# Reading the interface between a minibinder and dihydrofolate reductase

The starting design is a helical minibinder of 90 residues, modelled against a helix and neighbouring loops of an animal dihydrofolate reductase.

Target sequence: MSQKKFSLIAAACENMGIGINGSLPWRLKNELKYFNQRTTKIDDISKKNALIMGRKTYFGIPENKRPLPGRLNIVLSATSKQSDYPAGVLLCRSFDEAIAKLADPSLSEEIENVWIVGGYSVYKEAMASPLCHRIYFTEIKASFECDAFFPNIPDDFKLVENDDDLPSEVQEENGLKYQYKIYEKL

Starting binder: SLSEFKSNAKIVMDLALAIFVDNPGKTLQELKDILREQAQLWIDEFSPEVKELINELAEVVFEGQKKGLTKEEVKKKILKIINRFIKEMQ

Predicted starting complex, target first:
């Protein structure tokens, strides 16, 4: 049974904060555009990428922007009903169920890349998997009040050079500095 | 760039298909306006290729509704158009 490797993508401030009250504590328009472009990027136009996220992350997306277009939105929830979601959202009861469905030929032939997009428990479970390839990590160089966090990155991930289309220098927007980093599981 | 166009085209295609299902009985101009507004939520600056793609996909949506096509038939027509843009940009 062939299983796709996946990557995580996240933006975190100092102390690994990723959110407050179900929303981002910052407003970084260019960082959001990067997220959308990176997670939508495909080589074969007949395919699309998949996003795996928790229920809280999904409903934290503004209502007029969910489900995220151009990508299969997979939501993990033990308690939600399919009627809570628009058509085209794939509801799974667990991370393992999502991975099993993505390995099924009916989906695997249509999906190019798999992205893990939060929150904490989904990131943590994904990082423990042998299928985890990379963490695309935007490091925001400021402190914000947060109640949601990104897990500590394990020692078996190493910082690697950014892709050719991803700048390595510090970015600045709205008075906030941030930097794109890539960690790879070796 | 071609990679950026592919990503944007995937977004516009998904939006066009949703509009096809959710917006029966609209004029061609209304469909163009709706698709442009929805795409603007995701694409900050439209390249000339994306602007033309939006117009062509709105036409496919309009004609597809008029002819009673299925969503899958409309999707196939949209992919053919996108592949033409990709070929022309290579």
């Amino acid at each position: 049974m062939s299983q796709k490797k996946f990557s995580l993508i996240a933006a975190a401030c100092e102390n690994m904060g990723i959110g407050i009250n179900g929303s981002l504590p910052w407003r970084l328009k260019n960082e959001l555009k990067y997220f959308n472009q990176r997670t939508t990027k495909i080589d074969d136009i007949s395919k699309k990428n998949a996003l795996i996220m928790g229920r809280k992350t999904y409903f934290g997306i503004p209502e007029n922007k969910r489900p995220l277009p151009g990508r299969l939105n997979i939501v993990l929830s033990a308690t939600s009903k399919q009627s809570d979601y628009p058509a085209g959202v794939l509801l799974c009861r667990s991370f393992d169920e999502a991975i099993a469905k993505l390995a099924d030929p009916s989906l695997s032939e249509e999906i190019e890349n798999v992205w893990i997009v939060g929150g904490y428990s989904v990131y943590k479970e994904a990082m423990a998997s042998p299928l985890c390839h990379r963490i695309y990590f935007t490091e925001i160089k400021a402190s914000f009040e947060c109640d949601a966090f990104f897990p500590n990155i394990p020692d078996d991930f190493k910082l690697v050079e950014n892709d050719d289309d991803l700048p390595s220098e510090v970015q600045e927007e709205n008075g906030l500095k941030y930097q794109y980093k890539i960690y790879e599981k070796l | 760039s071609l990679s950026e166009f592919k990503s944007n085209a995937k977004i516009v295609m998904d939006l066009a298909l949703a509009i096809f299902v959710d917006n029966p009985g609209k004029t061609l101009q209304e469909l163009k306006d709706i698709l442009r507004e929805q795409a603007q939520l995701w694409i900050d600056e439209f390249s000339p290729e994306v602007k033309e793609l939006i117009n062509e996909l709105a036409e496919v949506v309009f004609e597809g509704q008029k002819k009673g096509l299925t969503k899958e038939e409309v999707k196939k027509k949209i992919l053919k158009i996108i592949n033409r843009f990709i070929k022309e940009m290579q």

The binder's first helix supplies much of the interface, running from target Ile45 past Thr40 to Pro69 and Gly70. Its second helix also meets target Pro69, the following loop reaches target Lys29, and its fourth helix rests against target Ile45.

Nothing here is measured: all structures and outcomes are computed predictions. Substitutions refer to the binder, and each variant is compared with the parent sequence, the best design up to that point.

## The first helix and its neighbours

How does p.Ile11Asp, in the first helix, change affinity for the target?

Result: It probably lowers it sharply. Binder Ile11 lies against target Pro69, whereas the variant cannot be placed reliably on the target. A proline ring offers a nonpolar surface, so covering it with a carboxylate likely costs hydration and returns little.

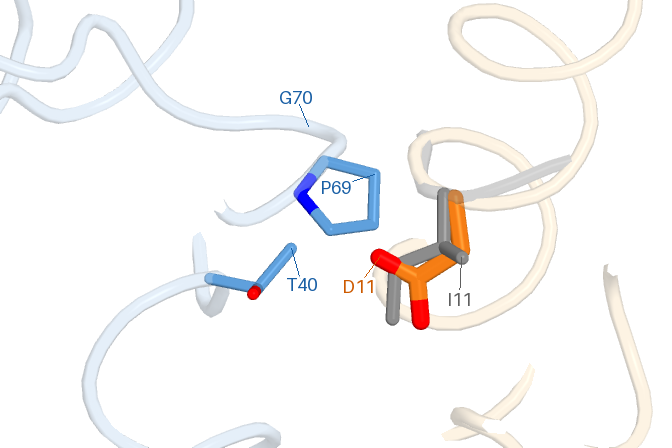
Substitution p.Ile11Asp is overlaid on the parent's pose, with the old side chain gray, the new one orange, and target Thr40, Pro69 and Gly70 blue. These views use one predicted model apiece and draw its polar contacts as dashes; the discussion ignores those that don't recur across predictions.

Is the variant combining p.Ser3Glu and p.Ser7Leu in the first helix with p.Leu41Trp in the second worth pursuing for binding?

Result: No, it is predicted to bind far worse. Binder Leu7 touches target Gln37 and Lys41 as well as Thr40, the serine's partner. Binder Trp41 settles against target Lys65, which the leucine only grazes, while position 3 stays peripheral. Binder Asp44 gains a salt bridge to target Lys33, but binder Lys6 loses its hydrogen bond to the backbone of target Asp43. Added bulk may shift the helix, though no single substitution can be blamed.

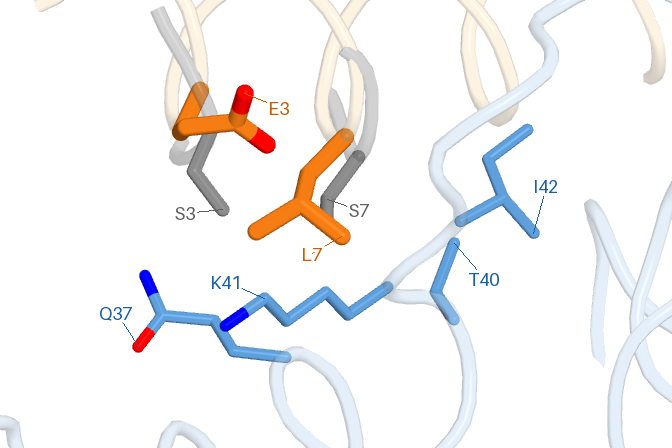
Substitutions p.Ser7Leu and p.Ser3Glu appear beside target Gln37, Thr40, Lys41 and Ile42.

Do p.Lys6Leu, p.Ile11Ala and p.Leu15Asp, all in the first helix, together damage the interface?

Result: Yes, binding likely suffers badly, and no dependable complex emerges. Leucine cannot reproduce a side-chain hydrogen bond from binder Lys6 to the backbone of target Asp43. Binder Ile11 and Leu15 both cover target Pro69, so shrinking one and charging the other plausibly adds to the damage.

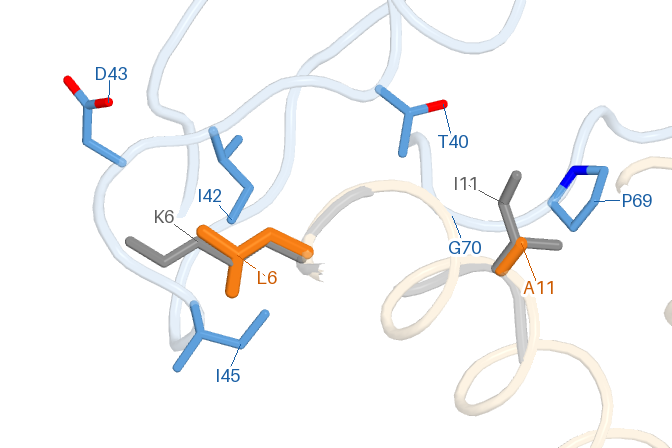
Substitutions p.Lys6Leu and p.Ile11Ala are overlaid on the parent's pose near target Asp43, Ile45 and Pro69.

Imagine a binder that differs from the parent sequence only by p.Lys10Glu, p.Ile11Val and p.Asp14Lys. How would its affinity compare?

Result: Much lower affinity is expected, and its placement is uncertain. In the parent's first helix, Lys10 hydrogen-bonds to the target backbone at Ile45 and Lys47, and binder Asp14 does so at target Gly70. Reversing these charges exchanges donors and acceptors, which probably defeats those bonds. The effect of the smaller valine beside target Pro69 cannot be separated out.

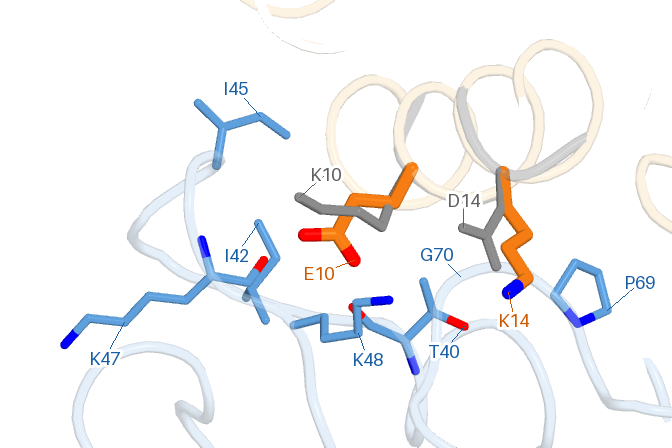
Substitutions p.Asp14Lys and p.Lys10Glu are overlaid on the parent's pose near target Ile45, Lys47 and Gly70.

Do p.Asp14Glu and p.Leu15Phe, with p.Asp44Glu in the loop after the second helix, improve recognition of the target?

Result: No, predicted recognition worsens greatly. Binder Glu14 keeps the hydrogen bond to target Gly70 but fits less closely against that residue. Binder Phe15 still meets target Pro69, and binder Glu44 still pairs with target Lys29. New contacts even form, from binder Leu41 to target Lys65 and from binder Leu79 to target Ile45 and Ser46. The contacts do not explain so large a loss.

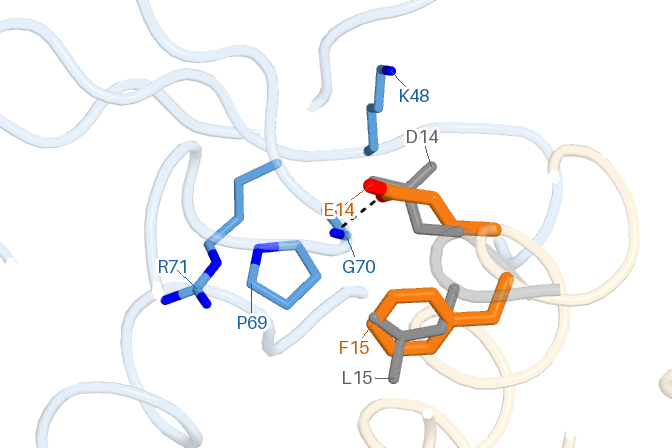
Substitutions p.Asp14Glu and p.Leu15Phe are shown with target Lys48, Pro69, Gly70 and Arg71.

## Around target Pro69 and Ile45

How does p.Trp42Glu, in the second helix, change affinity?

Result: It probably lowers it a great deal. Binder Trp42 spreads across target Asn36, Lys65, Leu68 and Pro69, while the glutamate variant finds no convincing position. Losing that broad ring apparently outweighs any attraction to the nearby lysine.

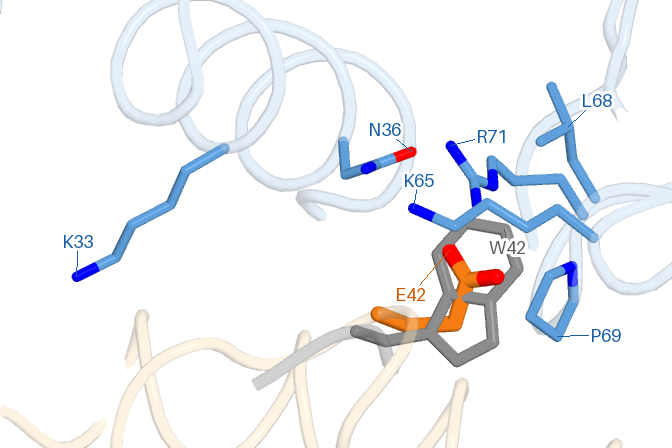
Substitution p.Trp42Glu is shown among target Asn36, Lys65, Leu68 and Pro69.

Is the p.Ile82Leu variant, altered in the fourth helix, worth pursuing for binding?

Result: Yes, it is predicted to bind better, and it becomes the parent sequence. Both side chains rest on target Ile45, so no new partner accounts for the gain. Leucine branches farther from the backbone and generally suits helices better, which may improve the fit or steady the helix.

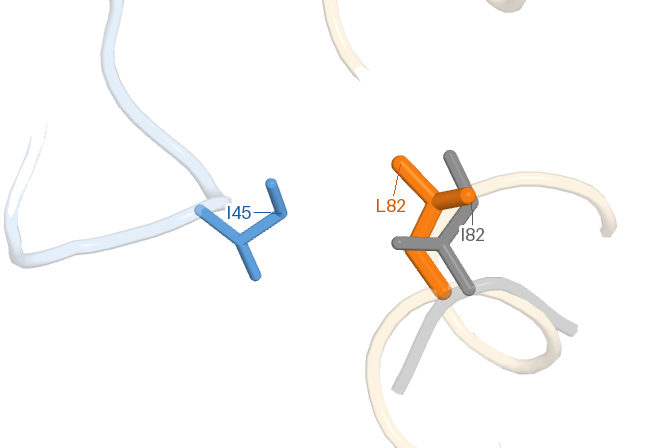
Substitution p.Ile82Leu is shown beside target Ile45.

Do p.Lys6Ile and p.Ser7His in the first helix, together with p.Asp44Tyr in the loop, damage the interface?

Result: Yes, binding likely suffers severely, with no trustworthy arrangement of the partners. In the parent, Lys6 lies along target Ile42 and Ile45 and bonds to the backbone of target Asp43. Binder Ser7 sits against target Thr40, and binder Asp44 pairs with target Lys29. The lost donor, the bulkier histidine and the lost charge could each contribute.

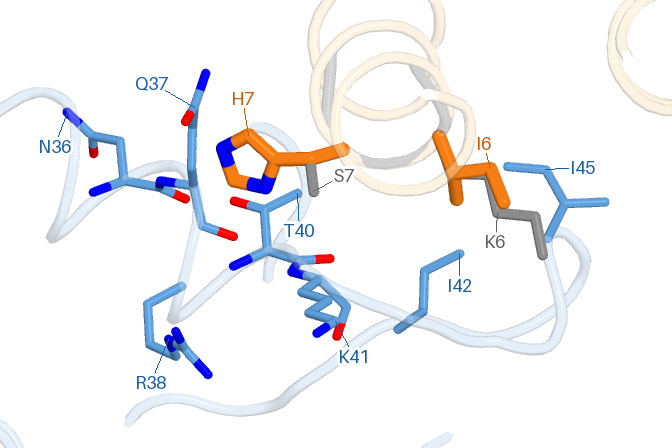
Substitutions p.Ser7His and p.Lys6Ile are overlaid on the parent's pose near target Gln37, Thr40, Ile42 and Ile45.

Suppose the only change to the parent sequence is p.Trp42Phe. How would affinity compare?

Result: Higher affinity is predicted, and the substitution is carried forward. Binder Phe42 keeps target Lys65 and Pro69 but gives up target Asn36 and Leu68, while binder Leu41 now rests on target Asn64. The smaller ring may let the second helix seat more comfortably while preserving a flat face for the proline.

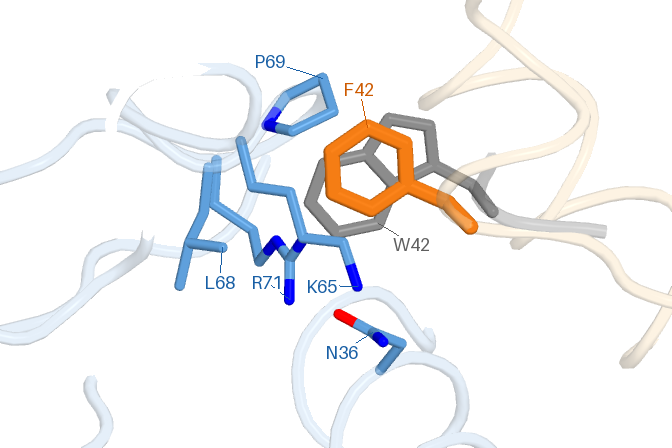
Substitution p.Trp42Phe appears with target Asn36, Lys65, Leu68 and Pro69.

Does p.Phe42Val confer improved recognition of the target?

Result: No, modelled recognition is far worse. Valine retains the contact with target Pro69 but loses target Lys65. It is hydrophobic, yet probably too small and differently shaped to stand in for a ring.

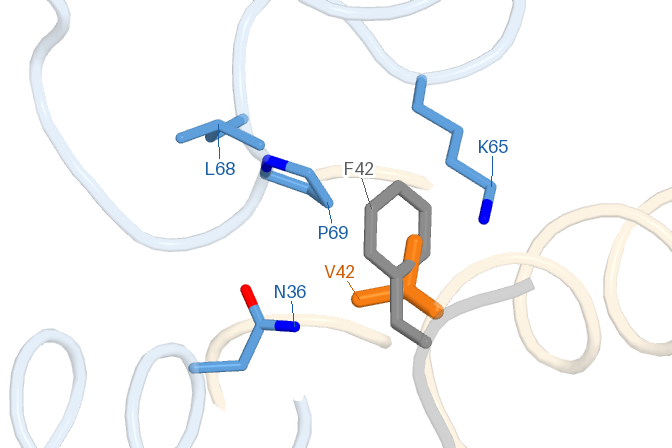
Substitution p.Phe42Val is drawn beside target Asn36, Lys65, Leu68 and Pro69.

How does p.Phe42Ile change affinity?

Result: It probably lowers it steeply. Isoleucine touches target Lys65 and Pro69, as phenylalanine does, and adds target Asn36, so reach alone is not the explanation. Taken together, the variants here suggest a preference for an aromatic face, which can stack against proline and the lysine's carbon chain.

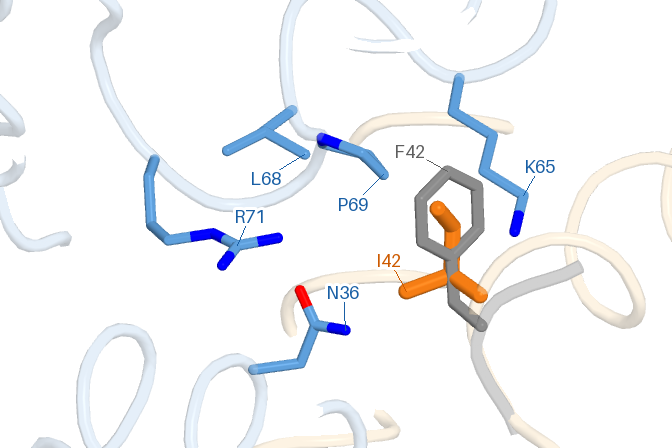
Substitution p.Phe42Ile is drawn with target Asn36, Lys65, Pro69 and Arg71.

Is the first-helix variant p.Asp14Val worth pursuing for binding?

Result: No, it is expected to bind much worse. Valine cannot make the aspartate's hydrogen bond to the backbone of target Gly70, and it only brushes that residue and target Pro69. Binder Asn8, Leu15 and Leu41 also lose their respective contacts with target Gln37, Pro69 and Asn64, although binder Glu4 now meets target Gln37. The aspartate seems to help position the wider interface.

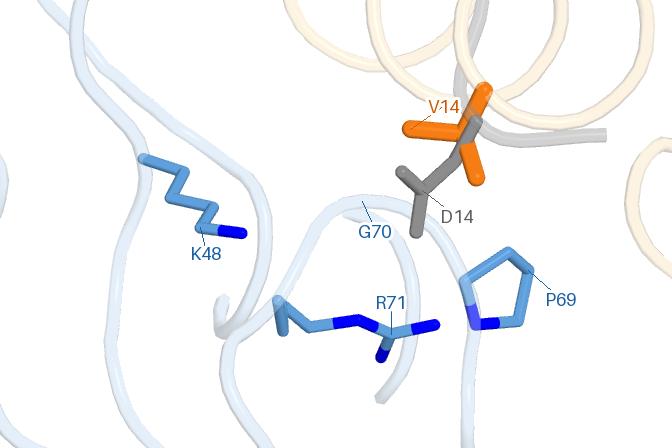
Substitution p.Asp14Val is shown near target Lys48, Pro69, Gly70 and Arg71.

## The flanks of the interface

Does p.Ile86Val, in the fourth helix, damage the interface?

Result: No, binding likely holds at about the same level, and the parent sequence stays as it is. Either side chain reaches target Ile45, suggesting that isoleucine's extra carbon contributes little.

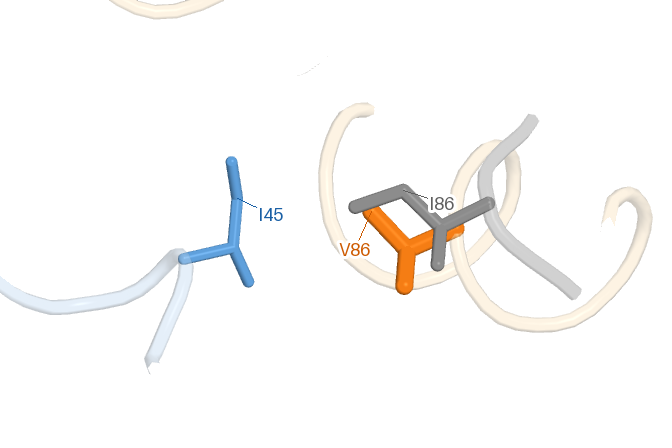
Substitution p.Ile86Val appears next to target Ile45.

Imagine the parent sequence with only p.Leu41Thr in the second helix. How would its affinity compare?

Result: Lower affinity is predicted. Binder Leu41 lies against target Asn64, whereas threonine meets target Lys65 instead. A shorter, more polar side chain that is less suited to a helix may support this edge less well.

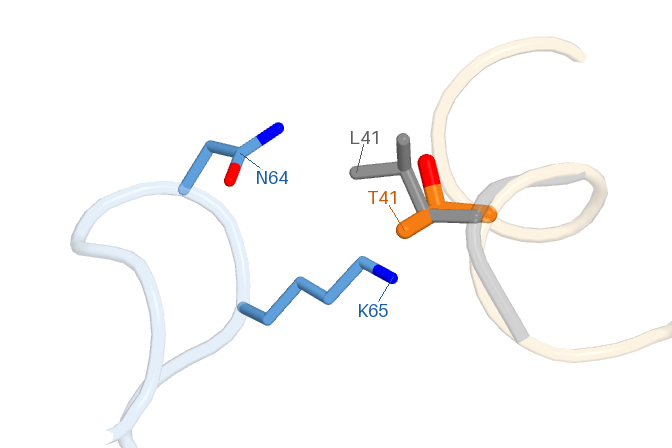
Substitution p.Leu41Thr is shown with target Asn64 and Lys65.

Do p.Leu31Val in the second helix and p.Asn83Lys and p.Ile86Val in the fourth together improve recognition?

Result: Yes, predicted recognition improves, and all three enter the parent sequence. Binder position 31 has no lasting target contact before or after. Binder Lys83 grazes target Ser46 as well as Ile45, which the asparagine also skims, and binder Val86 stays on target Ile45. Since p.Ile86Val alone is roughly neutral, the gain presumably involves one or both of the others, but the contacts do not reveal how.

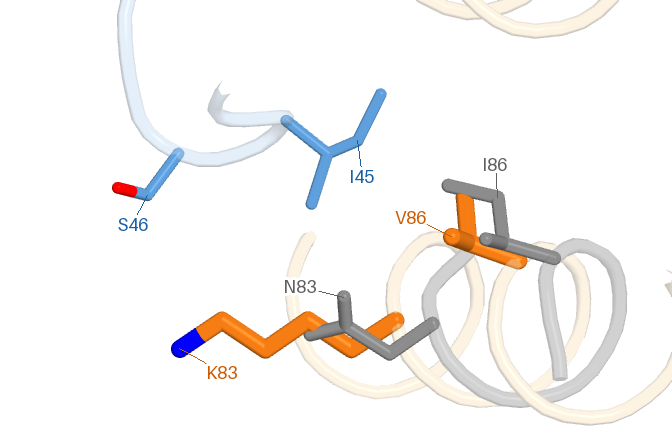
Substitutions p.Ile86Val and p.Asn83Lys appear beside target Ile45 and Ser46.

How does p.Leu15Ile, in the first helix, change affinity?

Result: It probably leaves it about unchanged, so the parent sequence is retained. Both isomers cover target Pro69, which suggests that a nonpolar side chain of this size serves with either branching pattern.

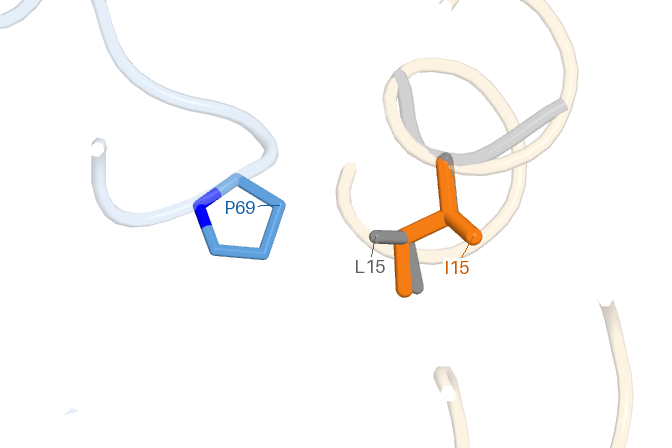
Substitution p.Leu15Ile is drawn against target Pro69.

## The interface as a whole

The best design carries p.Leu31Val, p.Trp42Phe, p.Ile82Leu, p.Asn83Lys and p.Ile86Val. Its interface is modelled with confidence, and it is predicted to bind far better than the starting design.

Final binder: SLSEFKSNAKIVMDLALAIFVDNPGKTLQEVKDILREQAQLFIDEFSPEVKELINELAEVVFEGQKKGLTKEEVKKKILKILKRFVKEMQ

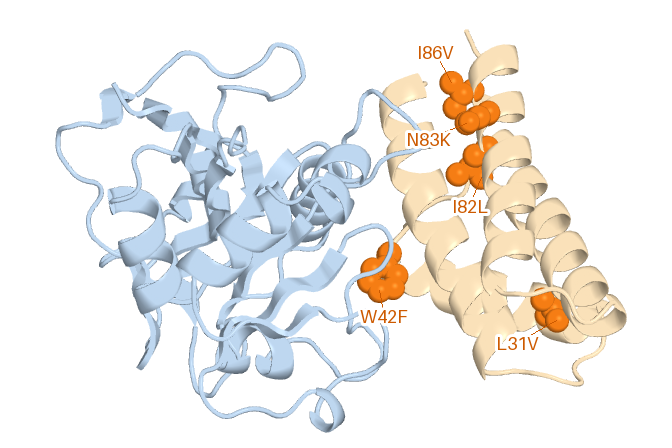
The final complex shows the target in pale blue and the binder in pale orange, with side chains that differ from the start as orange spheres.

The predictions favor nonpolar cover for target Pro69 and Ile45. Around the proline, they favor binder Ile11, leucine or isoleucine at 15, and an aromatic ring at 42, preferably phenylalanine, with Leu41 alongside. Against target Ile45, they favor leucine at binder position 82 and accept isoleucine or valine at 86.

Polar contacts appear to align these patches. Binder Lys6, Lys10 and Asp14 bond to the target's loop backbones, binder Ser7 and Asn8 bond to its helix, and binder Glu4 and Asp44 pair with target Lys33 and Lys29, respectively. Of these binder residues, only Asp14 is tested alone, so the case for keeping the rest is less direct.

The predictions argue against acidic residues at binder positions 11 and 42, valine or isoleucine at 42, valine at 14 and threonine at 41. They also disfavor the combinations tried that reverse charges or add bulk along the first helix, even where new contacts appear.